The target was AllS, an HTH-type transcriptional activator from Pseudomonadota.

Target sequence, possibly a single domain: MASWEGMQEFTAVADCGSFTRAARRLGISIAQVSRQVGQLEERLGARLLYRTTRQLSLTEAGELYLAHCRQLLESLADASRRCRNCRLRRRDN

Starting minibinder: SEEELEALEEEREALIAKLKAKLGKFLQIFVKLVKEYAKLSKGMSPEERKKERQSILEARAKEVAKDKKLAALIEAVEEAEEAVEEAEEELQ

This is the structural model for those sequences.
Amino acid sequence: MASWEGMQEFTAVADCGSFTRAARRLGISIAQVSRQVGQLEERLGARLLYRTTRQLSLTEAGELYLAHCRQLLESLADASRRCRNCRLRRRDN
Amino acid sequence: SEEELEALEEEREALIAKLKAKLGKFLQIFVKLVKEYAKLSKGMSPEERKKERQSILEARAKEVAKDKKLAALIEAVEEAEEAVEEAEEELQ
């Protein structure tokens, strides 16, 4: 759905602390990551990232949005992780 | 059988798609909350703003936890994941 567009890109940028590393992790161009994040910010009516420094940092809106995205994504990951944890029992997957 | 595993994987993926759609609705509602937070937080100290963000997230987690259709989808996905895992183990 439209509400998910840009969420993966934004989350990856926040996780990696870098547009370059996020693009590499997602297998897409840096330009596409930047465009998707910008489109998400436009839909929210709020900046999620400060882009004026070398070090990437989140705005307060960015922190709020990221935390909620992680809550939702964790629901999906918990279902898969729970099954994998039962099978693997070991710390690595 | 490999045919059984493939059918279980298809069911798992269909359920995951339904789960994603349901979670997307919560994310869509949250867009409005982000906008409201930006307005309401003006004039607050940094510590007050942090508390407000935590309060918003706690309230949203509660609303997510109360959704019985979401809970049923999570359970269904968990069951489908277990079925796939069991079928994979039988093929090894």

All structures and binding outcomes below were computed, and none came from measurement.

## Step 1: position 82

The starting design, the first template, received E to M at position 82, in helix 3, where the glutamate had grazed target C83. The mutation was computed to be neutral and was not kept. Methionine only brushed target C83 and C86, probably too lightly to matter.

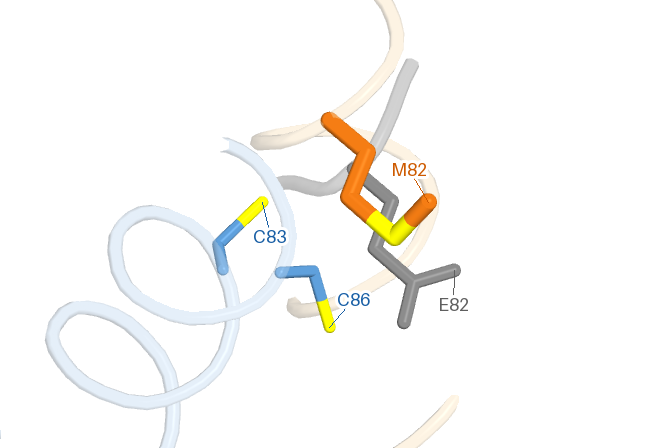
E to M at binder position 82 near target C83 and C86, with the old side chain gray, the new one orange and target residues blue. Throughout, dashed lines are the polar contacts of just the one model drawn; a bond that most other predictions lack is treated as absent in the text.

## Step 2: positions 20 and 51

K to M at position 20 was paired with K to E at position 51. In helix 1, K20 had rested on target L76 and made a backbone hydrogen bond to target W4; K51 had no lasting contact. The calculation favored the pair, which entered the template.

M20 retained both interactions and also packed against W4, while E51 stayed off the target. An uncharged, flexible chain plausibly suited this hydrophobic patch, although neither mutation was tested alone.

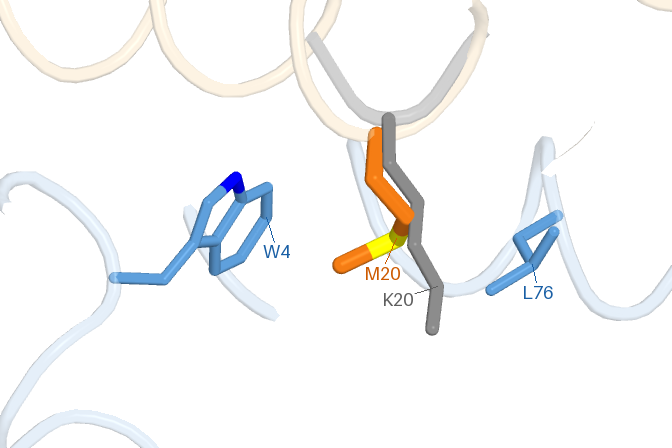
K to M at binder position 20, with target W4 and L76.

## Step 3: positions 16, 31, 74 and 78

The mutations were I to L at position 16, V to I at position 31, I to K at position 74 and E to K at position 78. I16 had no persistent contact, V31 lay against target L44, and I74 and E78 both met target A79. Together they were expected to help, and all were carried forward.

K74 gained a salt bridge to target D78 and a hydrogen bond to target S75, while still meeting A79. I31 stayed on L44, K78 grazed A79, and L16 brushed target L76 and S80. The new charge pairing may have contributed, but its share could not be separated.

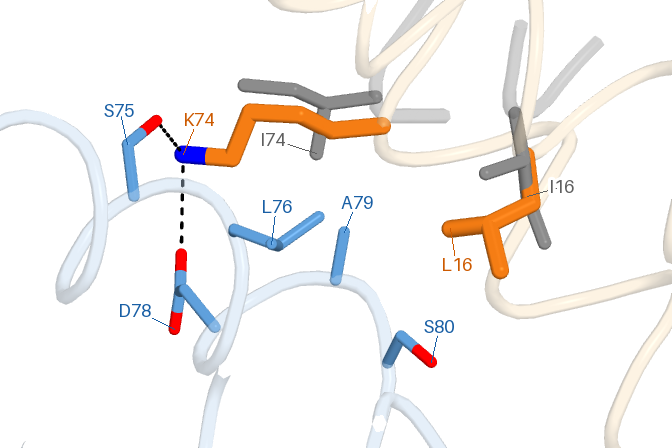
I to K at binder position 74 and I to L at position 16, with target S75, L76, D78, A79 and S80.

## Step 4: positions 30 and 33

Helix 1 received F to A at position 30 and L to Q at position 33. F30 had packed against target L64, Y65 and H68, whereas L33 had no stable contact. The combination was computed to be favorable and became the template.

A30 retained only H68, and Q33 lightly touched L64 and H68. Binder V34 now reached Y65, and binder Y37 packed on target E60. Removing the ring may have let the helix settle differently, though the glutamine could also have been responsible.

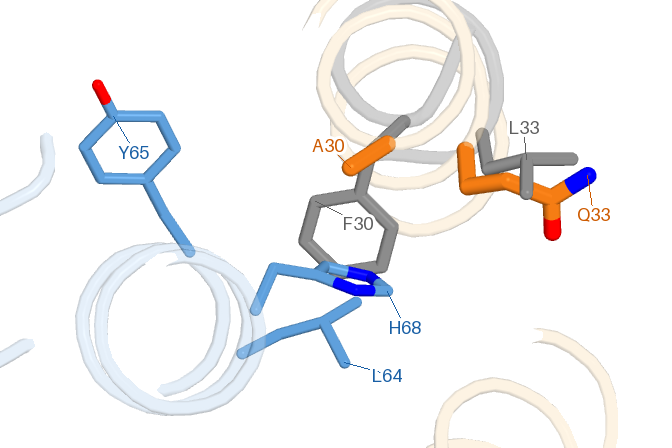
F to A at binder position 30 and L to Q at position 33, with target L64, Y65 and H68.

## Step 5: positions 53 and 81

R to Q at position 53 accompanied E to A at position 81. In helix 2, R53 had formed salt bridges to target E60 and E63 and packed on E60 and L64. E81 had hydrogen-bonded to target S80 and the R81 backbone, and rested on S80 and R82. The calculation strongly disfavored the pair, so the template stood.

Q53 made only a hydrogen bond to the E60 backbone, and A81 lost touch with the target. Stripping polar interactions from separate patches was the likely cost.

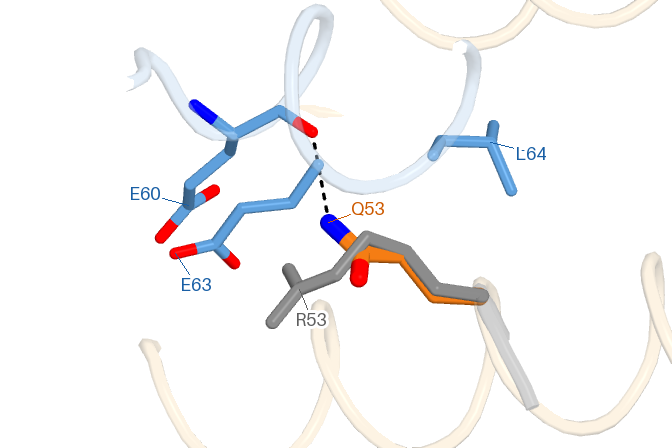
R to Q at binder position 53, with target E60, E63 and L64.

## Step 6: positions 19 and 49

This step combined L to F at position 19 with R to K at position 49. L19 had lain against target L76, and R49 had packed and formed a salt bridge with target E60. The mutations were expected to hurt and were dropped.

K49 preserved the arginine's interactions, and F19 spread over target S75, L76 and A79. However, binder F26 left target L72, and binder Y37 and L57 lost hydrogen bonds to target E60 and Q71, respectively. The bulkier ring may have displaced the binder, but it was not tested separately.

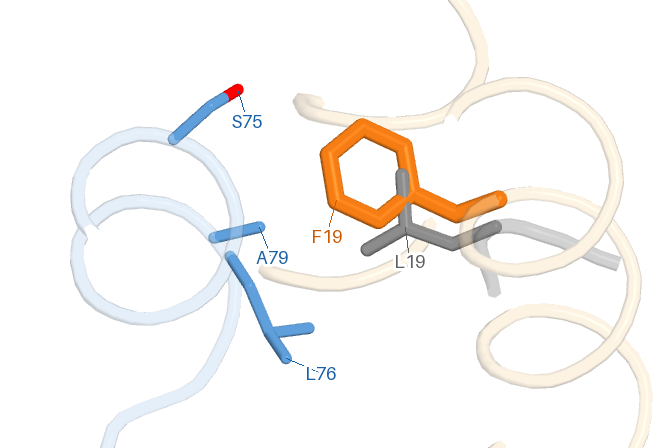
L to F at binder position 19, with target S75, L76 and A79.

## Step 7: position 84

V to Y at position 84 replaced a helix 3 residue that had skimmed target R82. No change in binding was predicted, and the template kept valine. Tyrosine packed more fully against R82, apparently to little benefit.

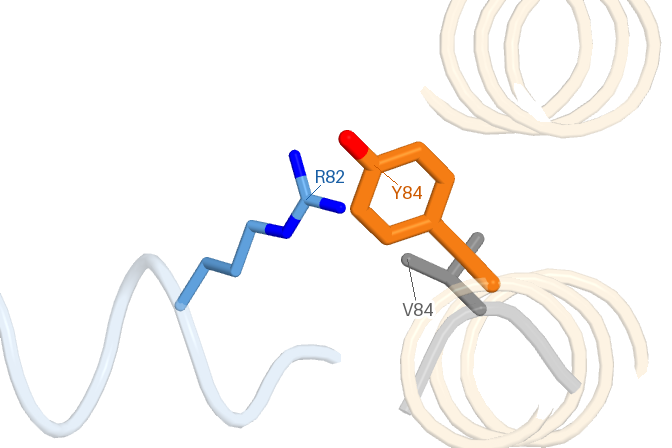
V to Y at binder position 84, with target R82.

## Step 8: positions 27 and 38

L to V at position 27 came with A to E at position 38. L27 had contacted target S3, W4 and L72, and A38 had grazed target A46. The calculation was indifferent to the pair, which was not retained.

V27 held the same partners and added target M7, while E38 packed on target A46 and A61. Valine probably preserved enough hydrophobic contact to stand in for leucine.

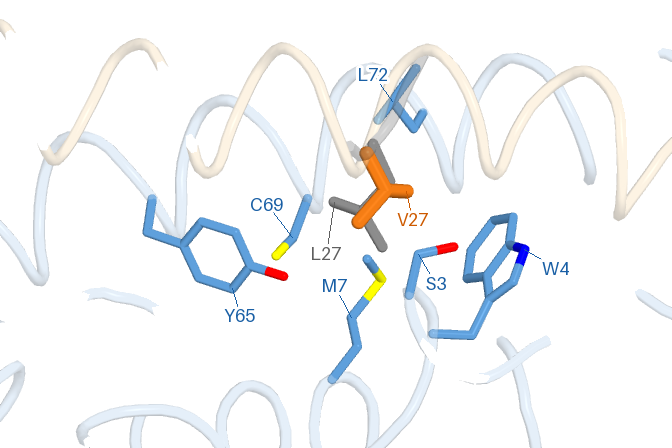
L to V at binder position 27, with target S3, W4, M7, Y65, C69 and L72.

## Step 9: positions 61 and 88

The mutations were A to S at position 61, which had lightly touched target Q71, and E to A at position 88, which had a salt bridge to target R82. They were expected neither to help nor to hurt, leaving the template unchanged. S61 still grazed Q71, and A88 made no lasting contact, suggesting that this bridge near the binder's end was dispensable.

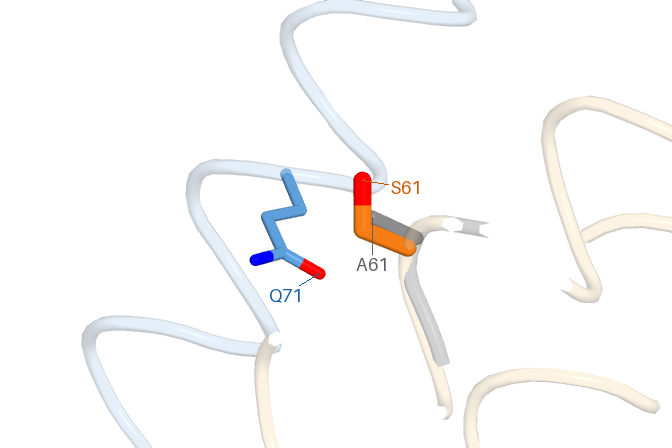
A to S at binder position 61, with target Q71.

## Step 10: positions 23 and 53

L to S at position 23 was combined with R to N at position 53. L23 had packed on target W4 and L76, while R53 bridged target E60 and E63 and lay against L64. The result was computed to be highly unfavorable and was discarded.

S23 met W4 and target L72 but not L76, and N53 only skimmed E60 and L64. As in step 5, a shorter, neutral residue lost the salt bridges, which implicated R53. Reduced hydrophobic packing at position 23 may also have mattered.

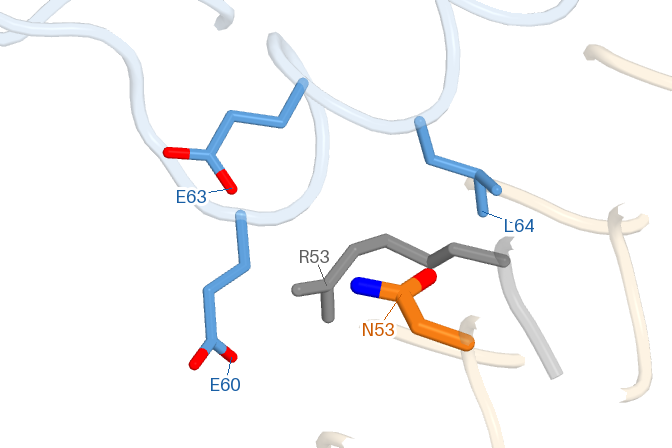
R to N at binder position 53, with target E60, E63 and L64.

## Step 11: position 24

G to E at position 24 added a side chain where glycine had made a backbone hydrogen bond to target S3. The computed effect was negligible, and glycine stayed. E24 hydrogen-bonded to S3 and packed on S3 and target W4; the cost of partly burying a charge may have offset these gains.

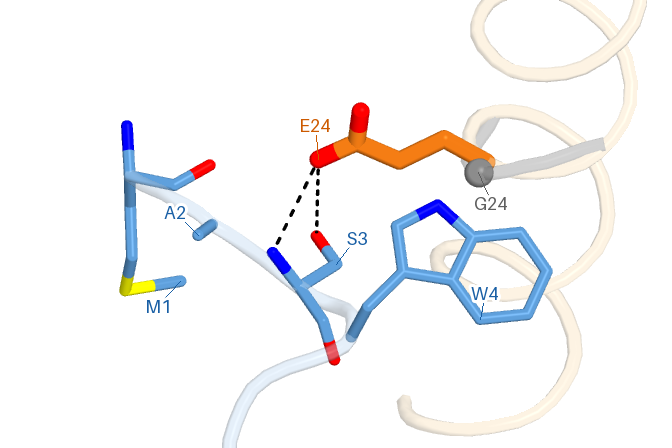
G to E at binder position 24, with target M1, A2, S3 and W4.

## Step 12: position 49

R to M at position 49 replaced an arginine that had packed and paired its charge with target E60. The calculation showed no preference, so the template was unaltered.

M49 kept the packing without the salt bridge, and binder R53 lost its bridge to target E63. Neither bridge appeared essential, perhaps because R53 still paired with E60.

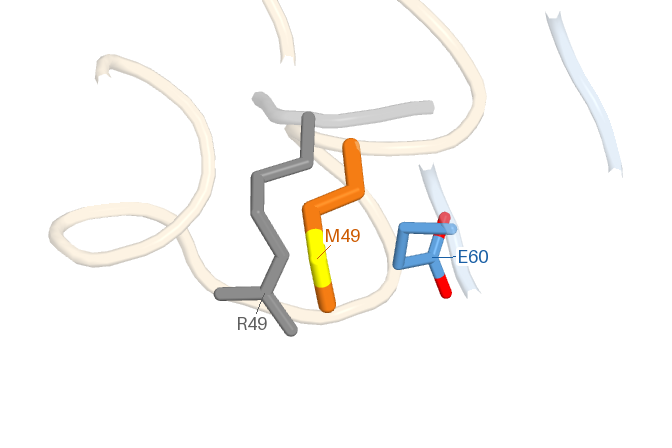
R to M at binder position 49, with target E60.

## Step 13: positions 19 and 37

L to H at position 19 was joined by Y to N at position 37. L19 had rested on target L76; Y37 had hydrogen-bonded to target E60 and packed on E60 and L64. These mutations were expected to hurt substantially and were rejected.

H19 merely brushed target S75 and L76, and N37 retained only L64. Binder I56 also left L64. Asparagine was probably too short to reach E60, and histidine may have fitted L76 less well than leucine; either could explain the loss.

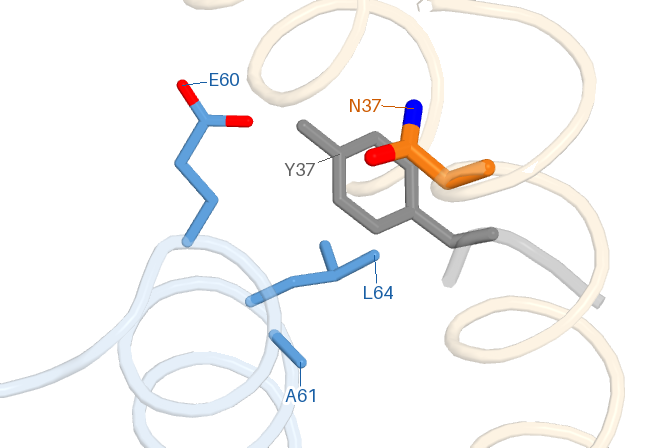
Y to N at binder position 37, with target E60, A61 and L64.

## Step 14: positions 38 and 60

The binder received A to Q at position 38 and R to E at position 60. A38 had grazed target A46, and R60 had lain against target H68. The pair was computed to be neutral and was set aside. Q38 packed on target A46 and A61, while the new glutamate still met H68, suggesting that the sign of the charge mattered little there.

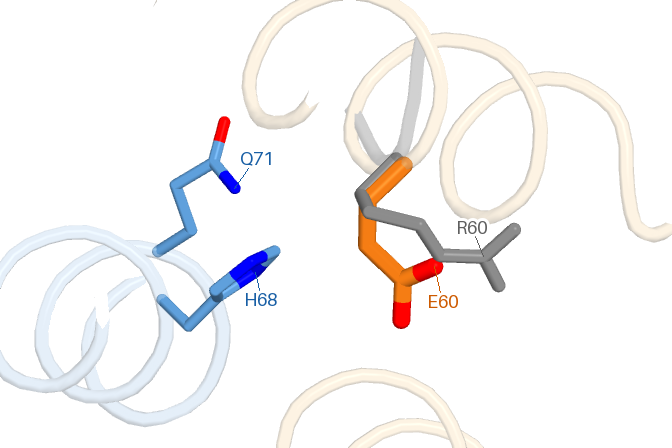
R to E at binder position 60, with target H68 and Q71.

## Step 15: position 88

E to M at position 88 replaced the glutamate paired with target R82. The calculation neither favored nor disfavored it, and it was not adopted. Methionine only grazed R82, again implying that the salt bridge contributed little.

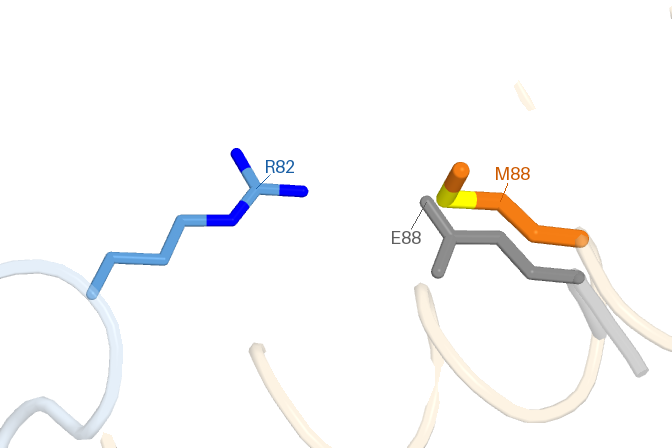
E to M at binder position 88, with target R82.

## Step 16: position 85

E to K at position 85 reversed a charge in light contact with target R81 and R82. Predicted binding was about the same, and the template kept glutamate. K85 had no persistent contact and may have avoided repulsion by staying clear of the arginines.

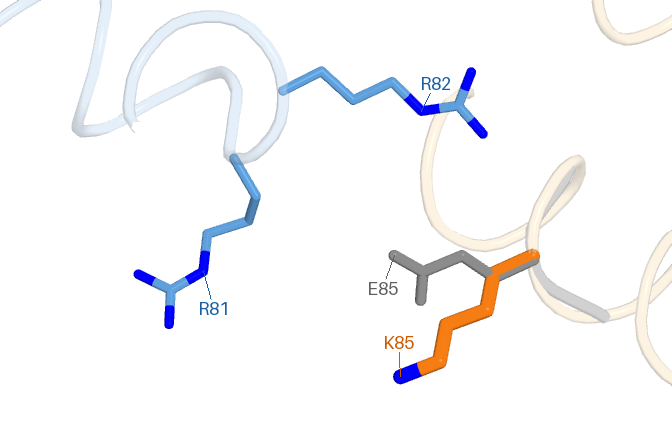
E to K at binder position 85, with target R81 and R82.

## Step 17: position 60

R to F at position 60, in helix 2, replaced the arginine resting on target H68. This mutation was favored by the calculation and joined the template.

F60 packed against target H68, Q71 and L72. Binder Q33 gained a hydrogen bond to H68, and binder L27 regained target Y65. The flat, nonpolar ring probably covered this surface better than either arginine or glutamate.

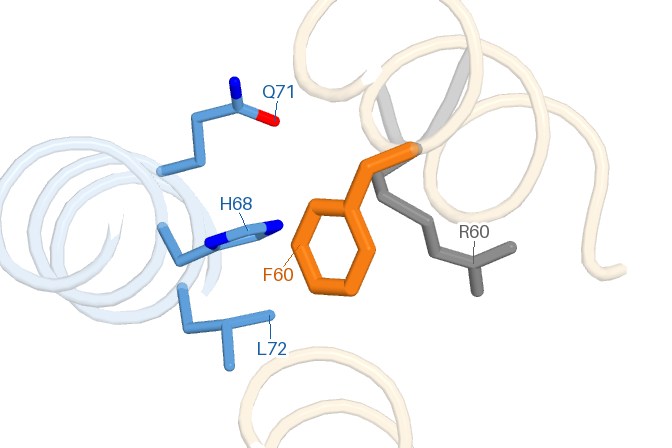
R to F at binder position 60, with target H68, Q71 and L72.

## Step 18: position 23

L to Y at position 23 enlarged a residue packed against target W4 and L76. It was expected to make little difference, and leucine remained. Y23 kept those partners, reached target L72 and S75, and hydrogen-bonded to S75 and the L76 backbone. The contacts did not explain the lack of gain.

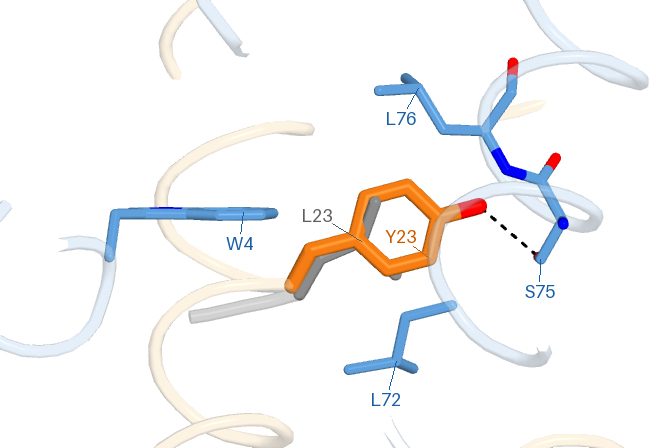
L to Y at binder position 23, with target W4, L72, S75 and L76.

## Final design and target preferences

The best design was the template from step 17, carrying the mutations of steps 2, 3, 4 and 17. It was computed to be far more favorable than the start, with a confidently predicted interface.

Final sequence: SEEELEALEEEREALLAKLMAKLGKFLQIAIKQVKEYAKLSKGMSPEERKEERQSILEAFAKEVAKDKKLAALKEAVKEAEEAVEEAEEELQ

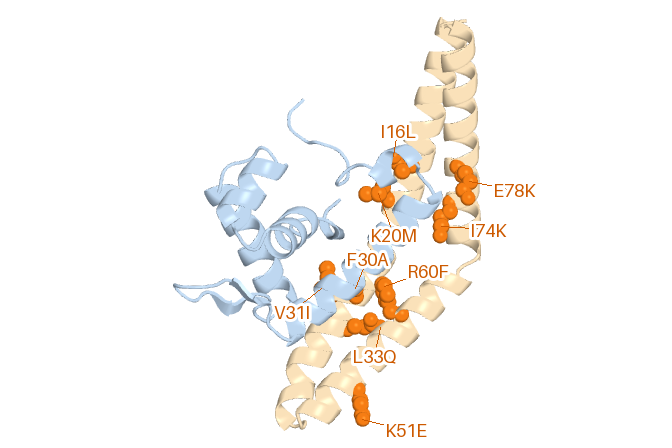
The final complex, with the target pale blue, the binder pale orange and side chains that differ from the start shown as orange spheres.

The predictions favored nonpolar coverage of target W4, L72 and L76, supplied by binder L19, M20, L23, F26 and L27, and of target L44, L64 and Y65, supplied by binder I31 and V34. Near target H68, they favored an aromatic ring at binder position 60, the only gain traced to a single mutation, and the pairing of a small A30 with a polar Q33.

The favored designs met the target's acidic residues with a long cation at binder position 53 and a tyrosine at 37, both engaging E60, and a lysine at 74 engaging D78. Binder E81 supplied hydrogen bonds around target S80.

The calculations argued against short, neutral polar residues at binder positions 23, 37 and 53, rings at 19 and alanine at 81, although each was tested only alongside another mutation. Extra contacts at positions 24, 38 and 84 brought no predicted gain, and the charges at 49, 85 and 88 appeared individually dispensable.